Researcher: The target is a DUF86 domain-containing protein from Shinella.

Target sequence: MFSPNRFEKNACVAKSNGIGSLPSKRPAKRLHDIIDNIDLIRDYTAGMDFDAFLADRKTMGATERCLLRISEASIKLDDFVEIQMPDIDWPGIRGLGNVIRHAYDQLEPRAVWAIVTDKLEPLLAATRETLARIEAE

Starting minibinder: NRERRKNRLFWKVFLAYLKFIIRIRRKGLDPESPEYKELIESFERYLDGPERGEFDEEEAEELYARLKEARRRL

Predicted complex (target, then binder):
Amino acid sequence: MFSPNRFEKNACVAKSNGIGSLPSKRPAKRLHDIIDNIDLIRDYTAGMDFDAFLADRKTMGATERCLLRISEASIKLDDFVEIQMPDIDWPGIRGLGNVIRHAYDQLEPRAVWAIVTDKLEPLLAATRETLARIEAE
Amino acid sequence: NRERRKNRLFWKVFLAYLKFIIRIRRKGLDPESPEYKELIESFERYLDGPERGEFDEEEAEELYARLKEARRRL
């Protein structure tokens, strides 16, 4: 058995290269964040109907956290997402993040469920298409 | 463009609803009171509307205005 996989070559390479602003890579990284968090919500809610979702406070909390992360990624992407995906309502997604950040309690479950059932798949498809386009030559 | 307007309007109504429910809860008010119950049910019917293949922009704008006003009066 060889050396442990604790080698931090990737972190060192990124910092030591002095290219710290991988501008062409920054949109791809944020788009990956959006995709990953949508995939997490889909995994958490797989096979659920609303009654099951309502009964599962842990899944509701985790879903809200993922939605917040999606919103934060969209803020960091700035105008890029409006230009690339104009049919997605990014002000709405950012507004949702603002509500989550300032809410003391969990959001109303029927409203969250509507996002899960109606908005995530179009967002996922658009984001995956945009990521593939950016990575193509 | 019609699709973008429908999306924008959905998010306006949706966010107004979330903020309204949050304020009701913070005030300890009863969502089943006649003043709030009908409005909450209107939003729930709005969520079901896309599945029926109908989305009336005028009705959605009215719902948005009602949600904003109801929240402001809290």

All structures and effects on binding here come from computed models of the complex, not from measurements.

The first step is F10I, in the binder's first helix. What happens?

Modeller: It is expected to reduce affinity. Binder Phe10 rests against the target's Ile115 and Lys119, whereas isoleucine only grazes Lys119. The shorter, branched side chain probably covers this patch less well.

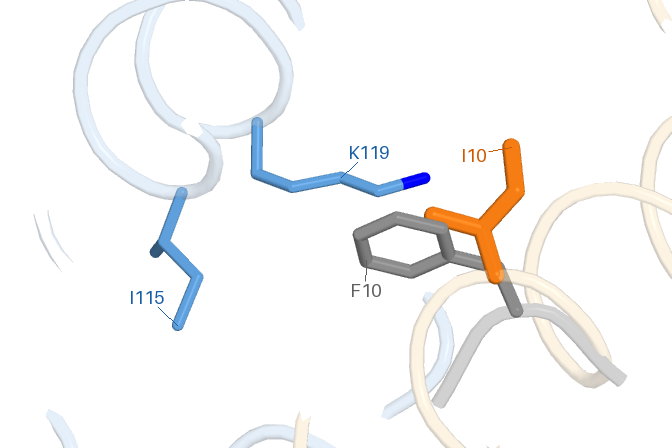
F10I beside target Ile115 and Lys119, with the old side chain gray, the new one orange and target residues blue. Each close-up shows one of several predicted models, with close polar atoms joined by dashes; the text follows the consensus of the predictions, so the two can differ.

Researcher: What about F10M+F14V+L18M+L47I?

Modeller: Predicted affinity hardly moves. Met10 trades the target's Ile115 for Ala114 and Asp118, Val14 and Ile47 keep their predecessors' partners, and Met18 additionally reaches target Leu96 and Val112. Binder Asn7 and Arg25 lose hydrogen bonds to the target backbone, so gains and losses may cancel.

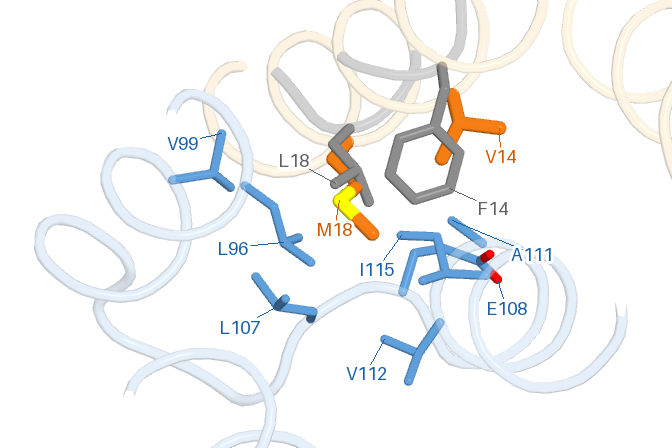
L18M and F14V with target Leu96, Val99, Ala111, Ile115 and neighbours.

Researcher: And E51H, in the second helix?

Modeller: No real change in affinity is expected. Neither glutamate nor histidine makes a lasting contact with the target here.

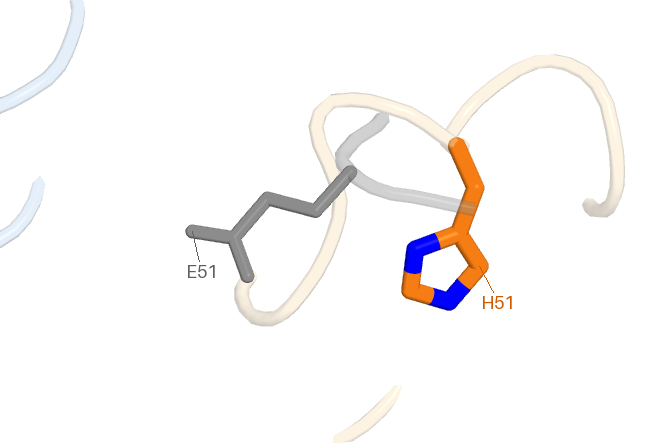
E51H, with no target residue near enough to draw.

Researcher: What does R25K do in the first helix?

Modeller: It should leave affinity about the same. Binder Arg25 hydrogen-bonds to the backbone of target Gln106, while lysine merely brushes that loop. The bond seems dispensable.

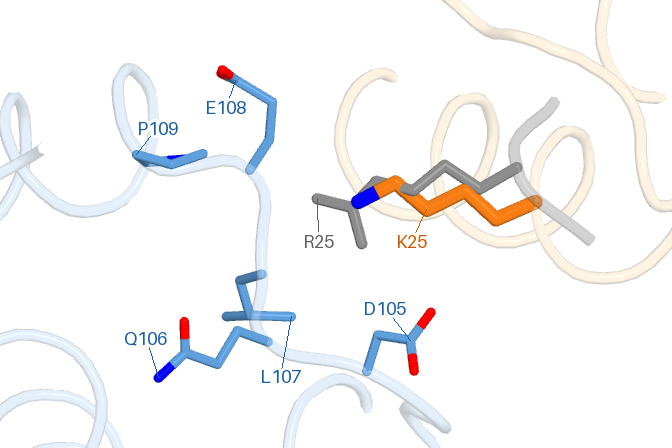
R25K beside target residues Asp105 to Pro109.

Researcher: Next is Y17H+I21K+I22Y+R26A, all in that helix.

Modeller: A large reduction in affinity is expected. Binder Tyr17 and Ile21 lay against target Glu108; His17 and Lys21 instead give it a hydrogen bond and a salt bridge. Tyr22 takes over Arg26's bond to the backbone of target His102. Meanwhile, binder Leu18 loses the target's Leu107 and Ala111. Exposed polar bonds may be poor compensation for nonpolar packing, though no single mutation can be blamed.

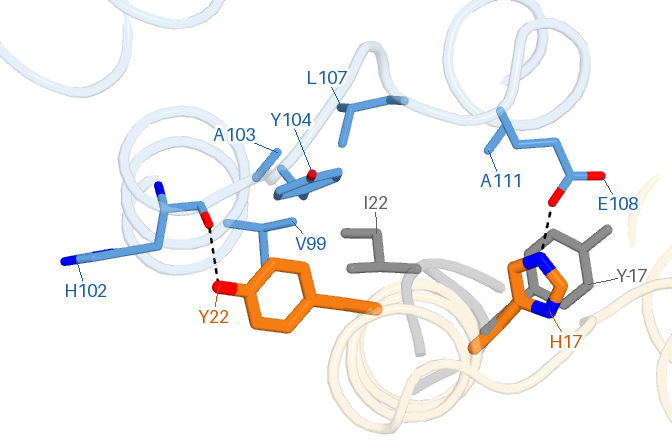
I22Y and Y17H with target His102, Ala103, Glu108 and neighbours.

Researcher: What about F14V alone?

Modeller: This is expected to enhance affinity, and it becomes the working design. Binder Phe14 touched target Ala111 and Ile115; valine keeps only Ile115. Around it, binder Phe10 gains target Ala114, Trp11 gains Lys119 and Leu18 gains Glu108. A smaller side chain may let these neighbours settle closer, although the same mutation brought no net gain in the earlier combination.

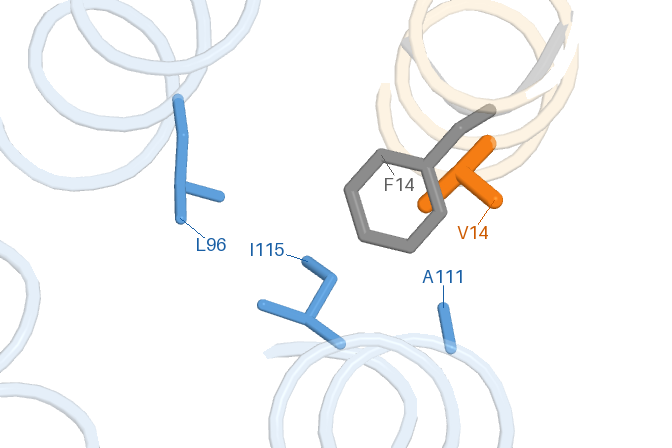
F14V with target Leu96, Ala111 and Ile115.

Researcher: On that design, how does N7E fare?

Modeller: Affinity is predicted to hold level, so it is not kept. Binder Asn7 hydrogen-bonds to target Lys119 and the backbone of Asp87. Glutamate gives up the backbone bond and forms a salt bridge with Lys119, apparently an even exchange.

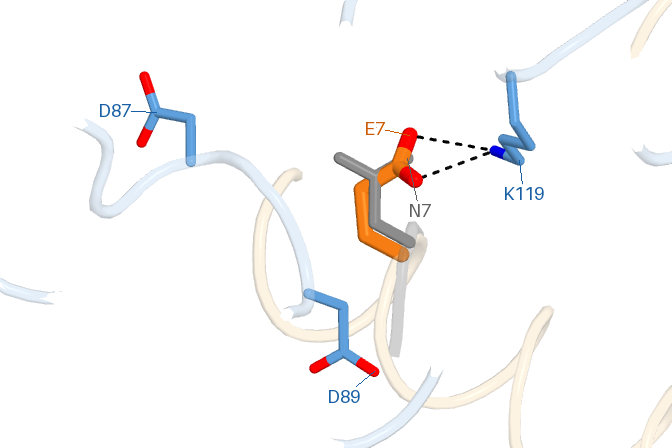
N7E with target Asp87, Asp89 and Lys119.

Researcher: And L18Q+I21K+R25K+L47Y?

Modeller: Expect sharply reduced affinity. Gln18 hydrogen-bonds to the backbone of target Glu108 but loses Leu18's contact with Val99. Lys21 adds a salt bridge to Glu108, Lys25 stays marginal, and Tyr47 abandons Leu47's contacts with target Arg110 and Ala114. A polar amide in a hydrophobic patch is a plausible cost, but it is not isolated, and I21K appears in both steep declines.

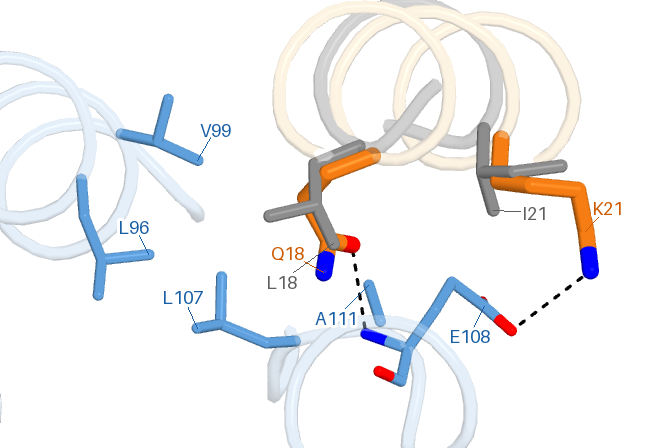
L18Q and I21K with target Val99, Leu107, Glu108 and neighbours.

Researcher: What comes of R4Q+N7L+I21V+R52M?

Modeller: Together they are predicted to be neutral. Gln4 replaces Arg4's salt bridge to target Asp87 with a hydrogen bond and loses Pro86. Leu7 swaps hydrogen bonds for packing against target Ile88, Asp89 and Lys119. Val21 still meets Glu108, and Met52 drops Arg52's salt bridge to target Asp118. The new packing may offset the lost polar contacts.

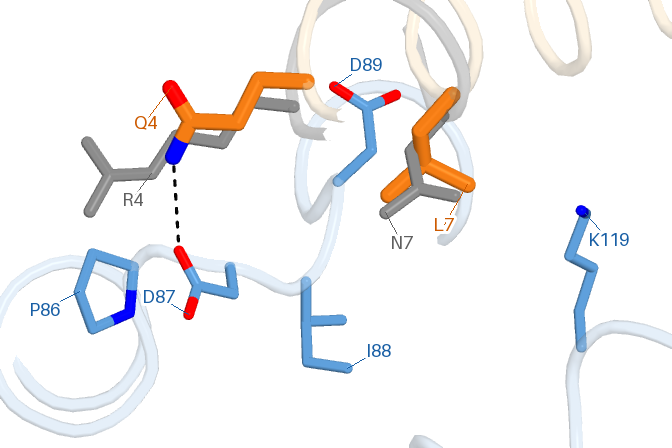
N7L and R4Q with target Pro86 to Asp89 and Lys119.

Researcher: Now N7E+P31R+L47A+P50V.

Modeller: Enhanced affinity is expected, and all four mutations enter the working design. Glu7 pairs with target Lys119 as before. Neither proline had a stable target contact, but Arg31, in the binder's loop, forms a salt bridge with target Glu108, and Val50 lies against Asp118. Ala47 loses target Ala114 but hydrogen-bonds to Arg110 through its backbone. Binder Phe43 and Glu51 also engage Arg110, while Arg52 lets go of Asp118.

The second helix seems to reseat itself around target Arg110. Since N7E alone was neutral, the gain probably involves the other mutations, whose shares cannot be separated.

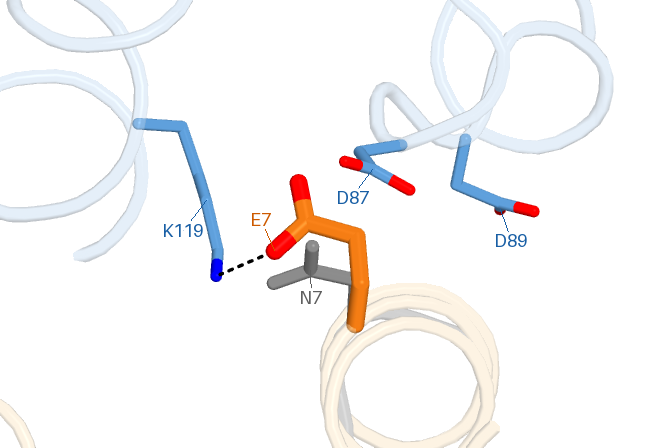
N7E with target Asp87, Asp89 and Lys119.

Researcher: Does E44D in that helix matter?

Modeller: Predicted affinity is essentially unchanged. Binder Glu44 now only skims target Arg110, and the shorter aspartate does likewise.

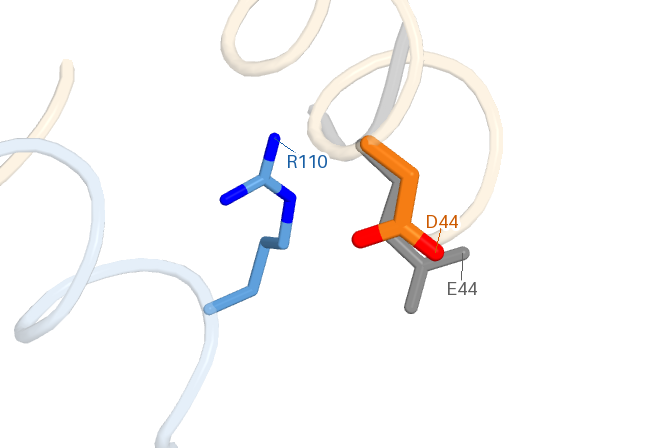
E44D beside target Arg110.

Researcher: How about Y17N+R26Y+A47E+D48Y?

Modeller: That set is expected to reduce affinity. Asn17 retains little of Tyr17's contact with target Glu108, and Tyr26 loses the bond to His102. Glu47 makes a salt bridge with target Arg110 but sits near the like-charged Asp118. Tyr48 forfeits Asp48's salt bridge to Arg110, and binder Glu51 loses its own. Disrupting that acidic cluster may contribute, though the mutations are not separated.

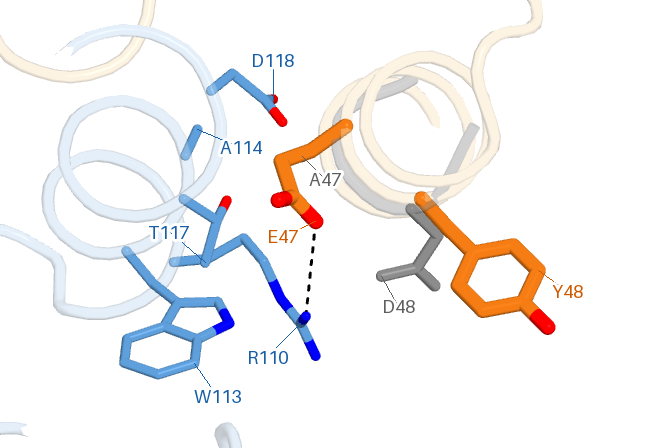
A47E and D48Y with target Arg110, Ala114, Asp118 and neighbours.

Researcher: And R26K by itself?

Modeller: Affinity should stay much as it is. Lysine loses Arg26's hydrogen bond to the backbone of target His102, while binder Tyr17 picks up target Ala111. Losing this bond is therefore unlikely to explain the earlier declines on its own.

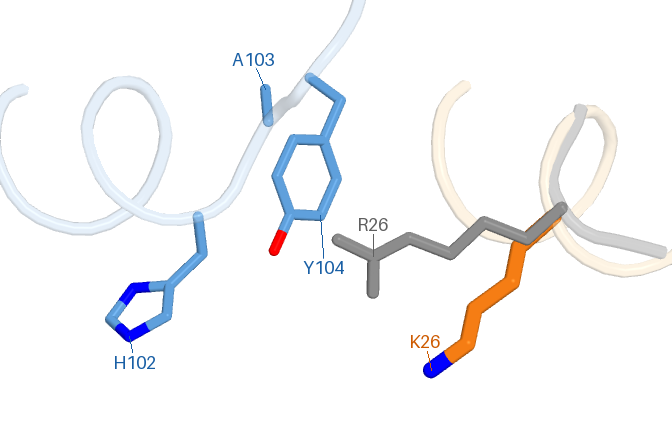
R26K beside target His102, Ala103 and Tyr104.

Researcher: What about R25M?

Modeller: No appreciable shift in affinity is predicted. In the working design, Arg25 has both a hydrogen bond to target Gln106 and a salt bridge to Glu108, and methionine makes neither. Binder Arg31 also pairs with Glu108, which may soften the loss.

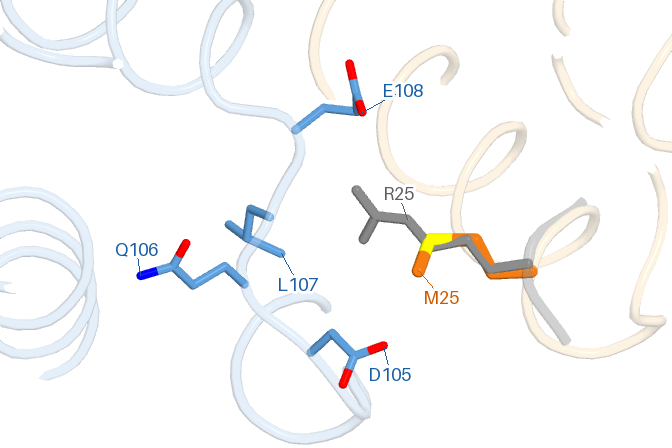
R25M beside target Asp105 to Glu108.

Researcher: Then F10M+V14F+R26I+V50R?

Modeller: The expected affinity is comparable to the working design's. Met10 keeps target Lys119 but loses Ala114 and Ile115, both of which the restored Phe14 covers, along with Asp118 and Lys119. Ile26 loses His102. Arg50 adds a salt bridge to target Asp118 but comes close to the positive Lys119. Binder positions 10 and 14 may share one patch, with either able to supply the ring.

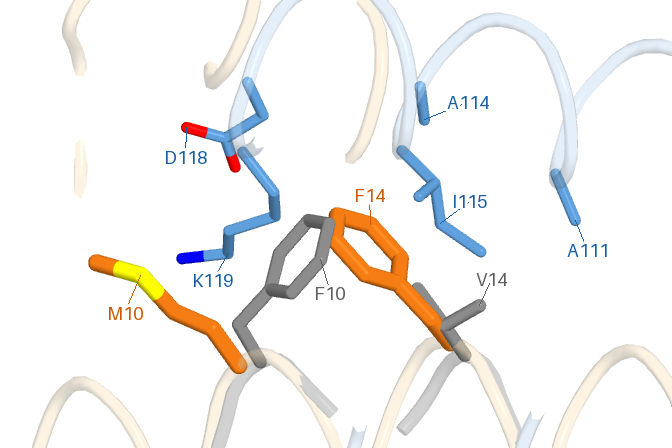
V14F and F10M with target Ala111, Ala114, Ile115, Asp118 and Lys119.

Researcher: And R25I?

Modeller: The prediction is for little difference in affinity. Isoleucine drops Arg25's bonds to target Gln106 and Glu108 and only glances off Asp105. As with lysine and methionine, those bonds appear to add little.

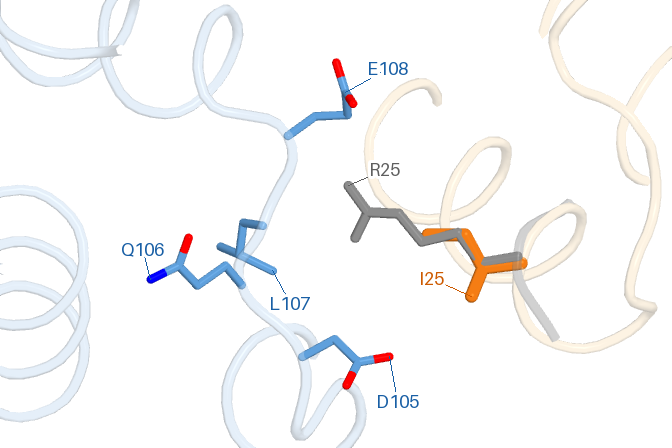
R25I beside target Asp105 to Glu108.

Researcher: Which design comes out best, and what does this target want?

Modeller: The best carries N7E+F14V+P31R+L47A+P50V. It is expected to bind more tightly than the start, and its interface is modelled with confidence.

Final sequence: NRERRKERLFWKVVLAYLKFIIRIRRKGLDRESPEYKELIESFERYADGVERGEFDEEEAEELYARLKEARRRL

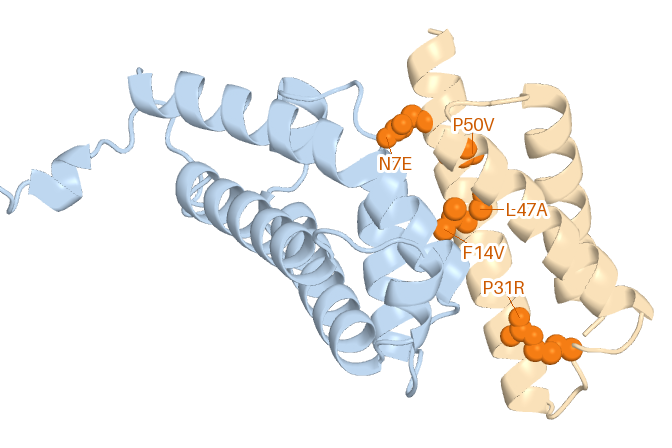
The final complex, with the target pale blue, the binder pale orange and the changed side chains as orange spheres.

The predictions favor a nonpolar face on the binder's first helix. Trp11 lies against target Gly92, Ile93, Leu96 and Ile115, and Leu15 against Gly92, Gly95 and Leu96, though neither was varied. Leu18 covers target Val99, Leu107 and Ala111; methionine there was tolerated in combination. Over target Ile115, the preferred pair is a large Phe10 with a small Val14.

Around that core, the models favor complementary charges: binder Asp48 and Glu51 at target Arg110, Arg31 at Glu108, and Glu7 at Lys119. They also favor small Ala47 and Val50 in the second helix, although those arrived as part of a set. Binder positions 25 and 26 tolerate other side chains, as does a shorter acid at 44.

The predictions argue against isoleucine at binder position 10, and against combinations that put small or flexible polar side chains at 17, 18 or 21 or strip the acids from target Arg110. An added salt bridge did not, by itself, signal higher predicted affinity, so keep the nonpolar packing intact before adding charges.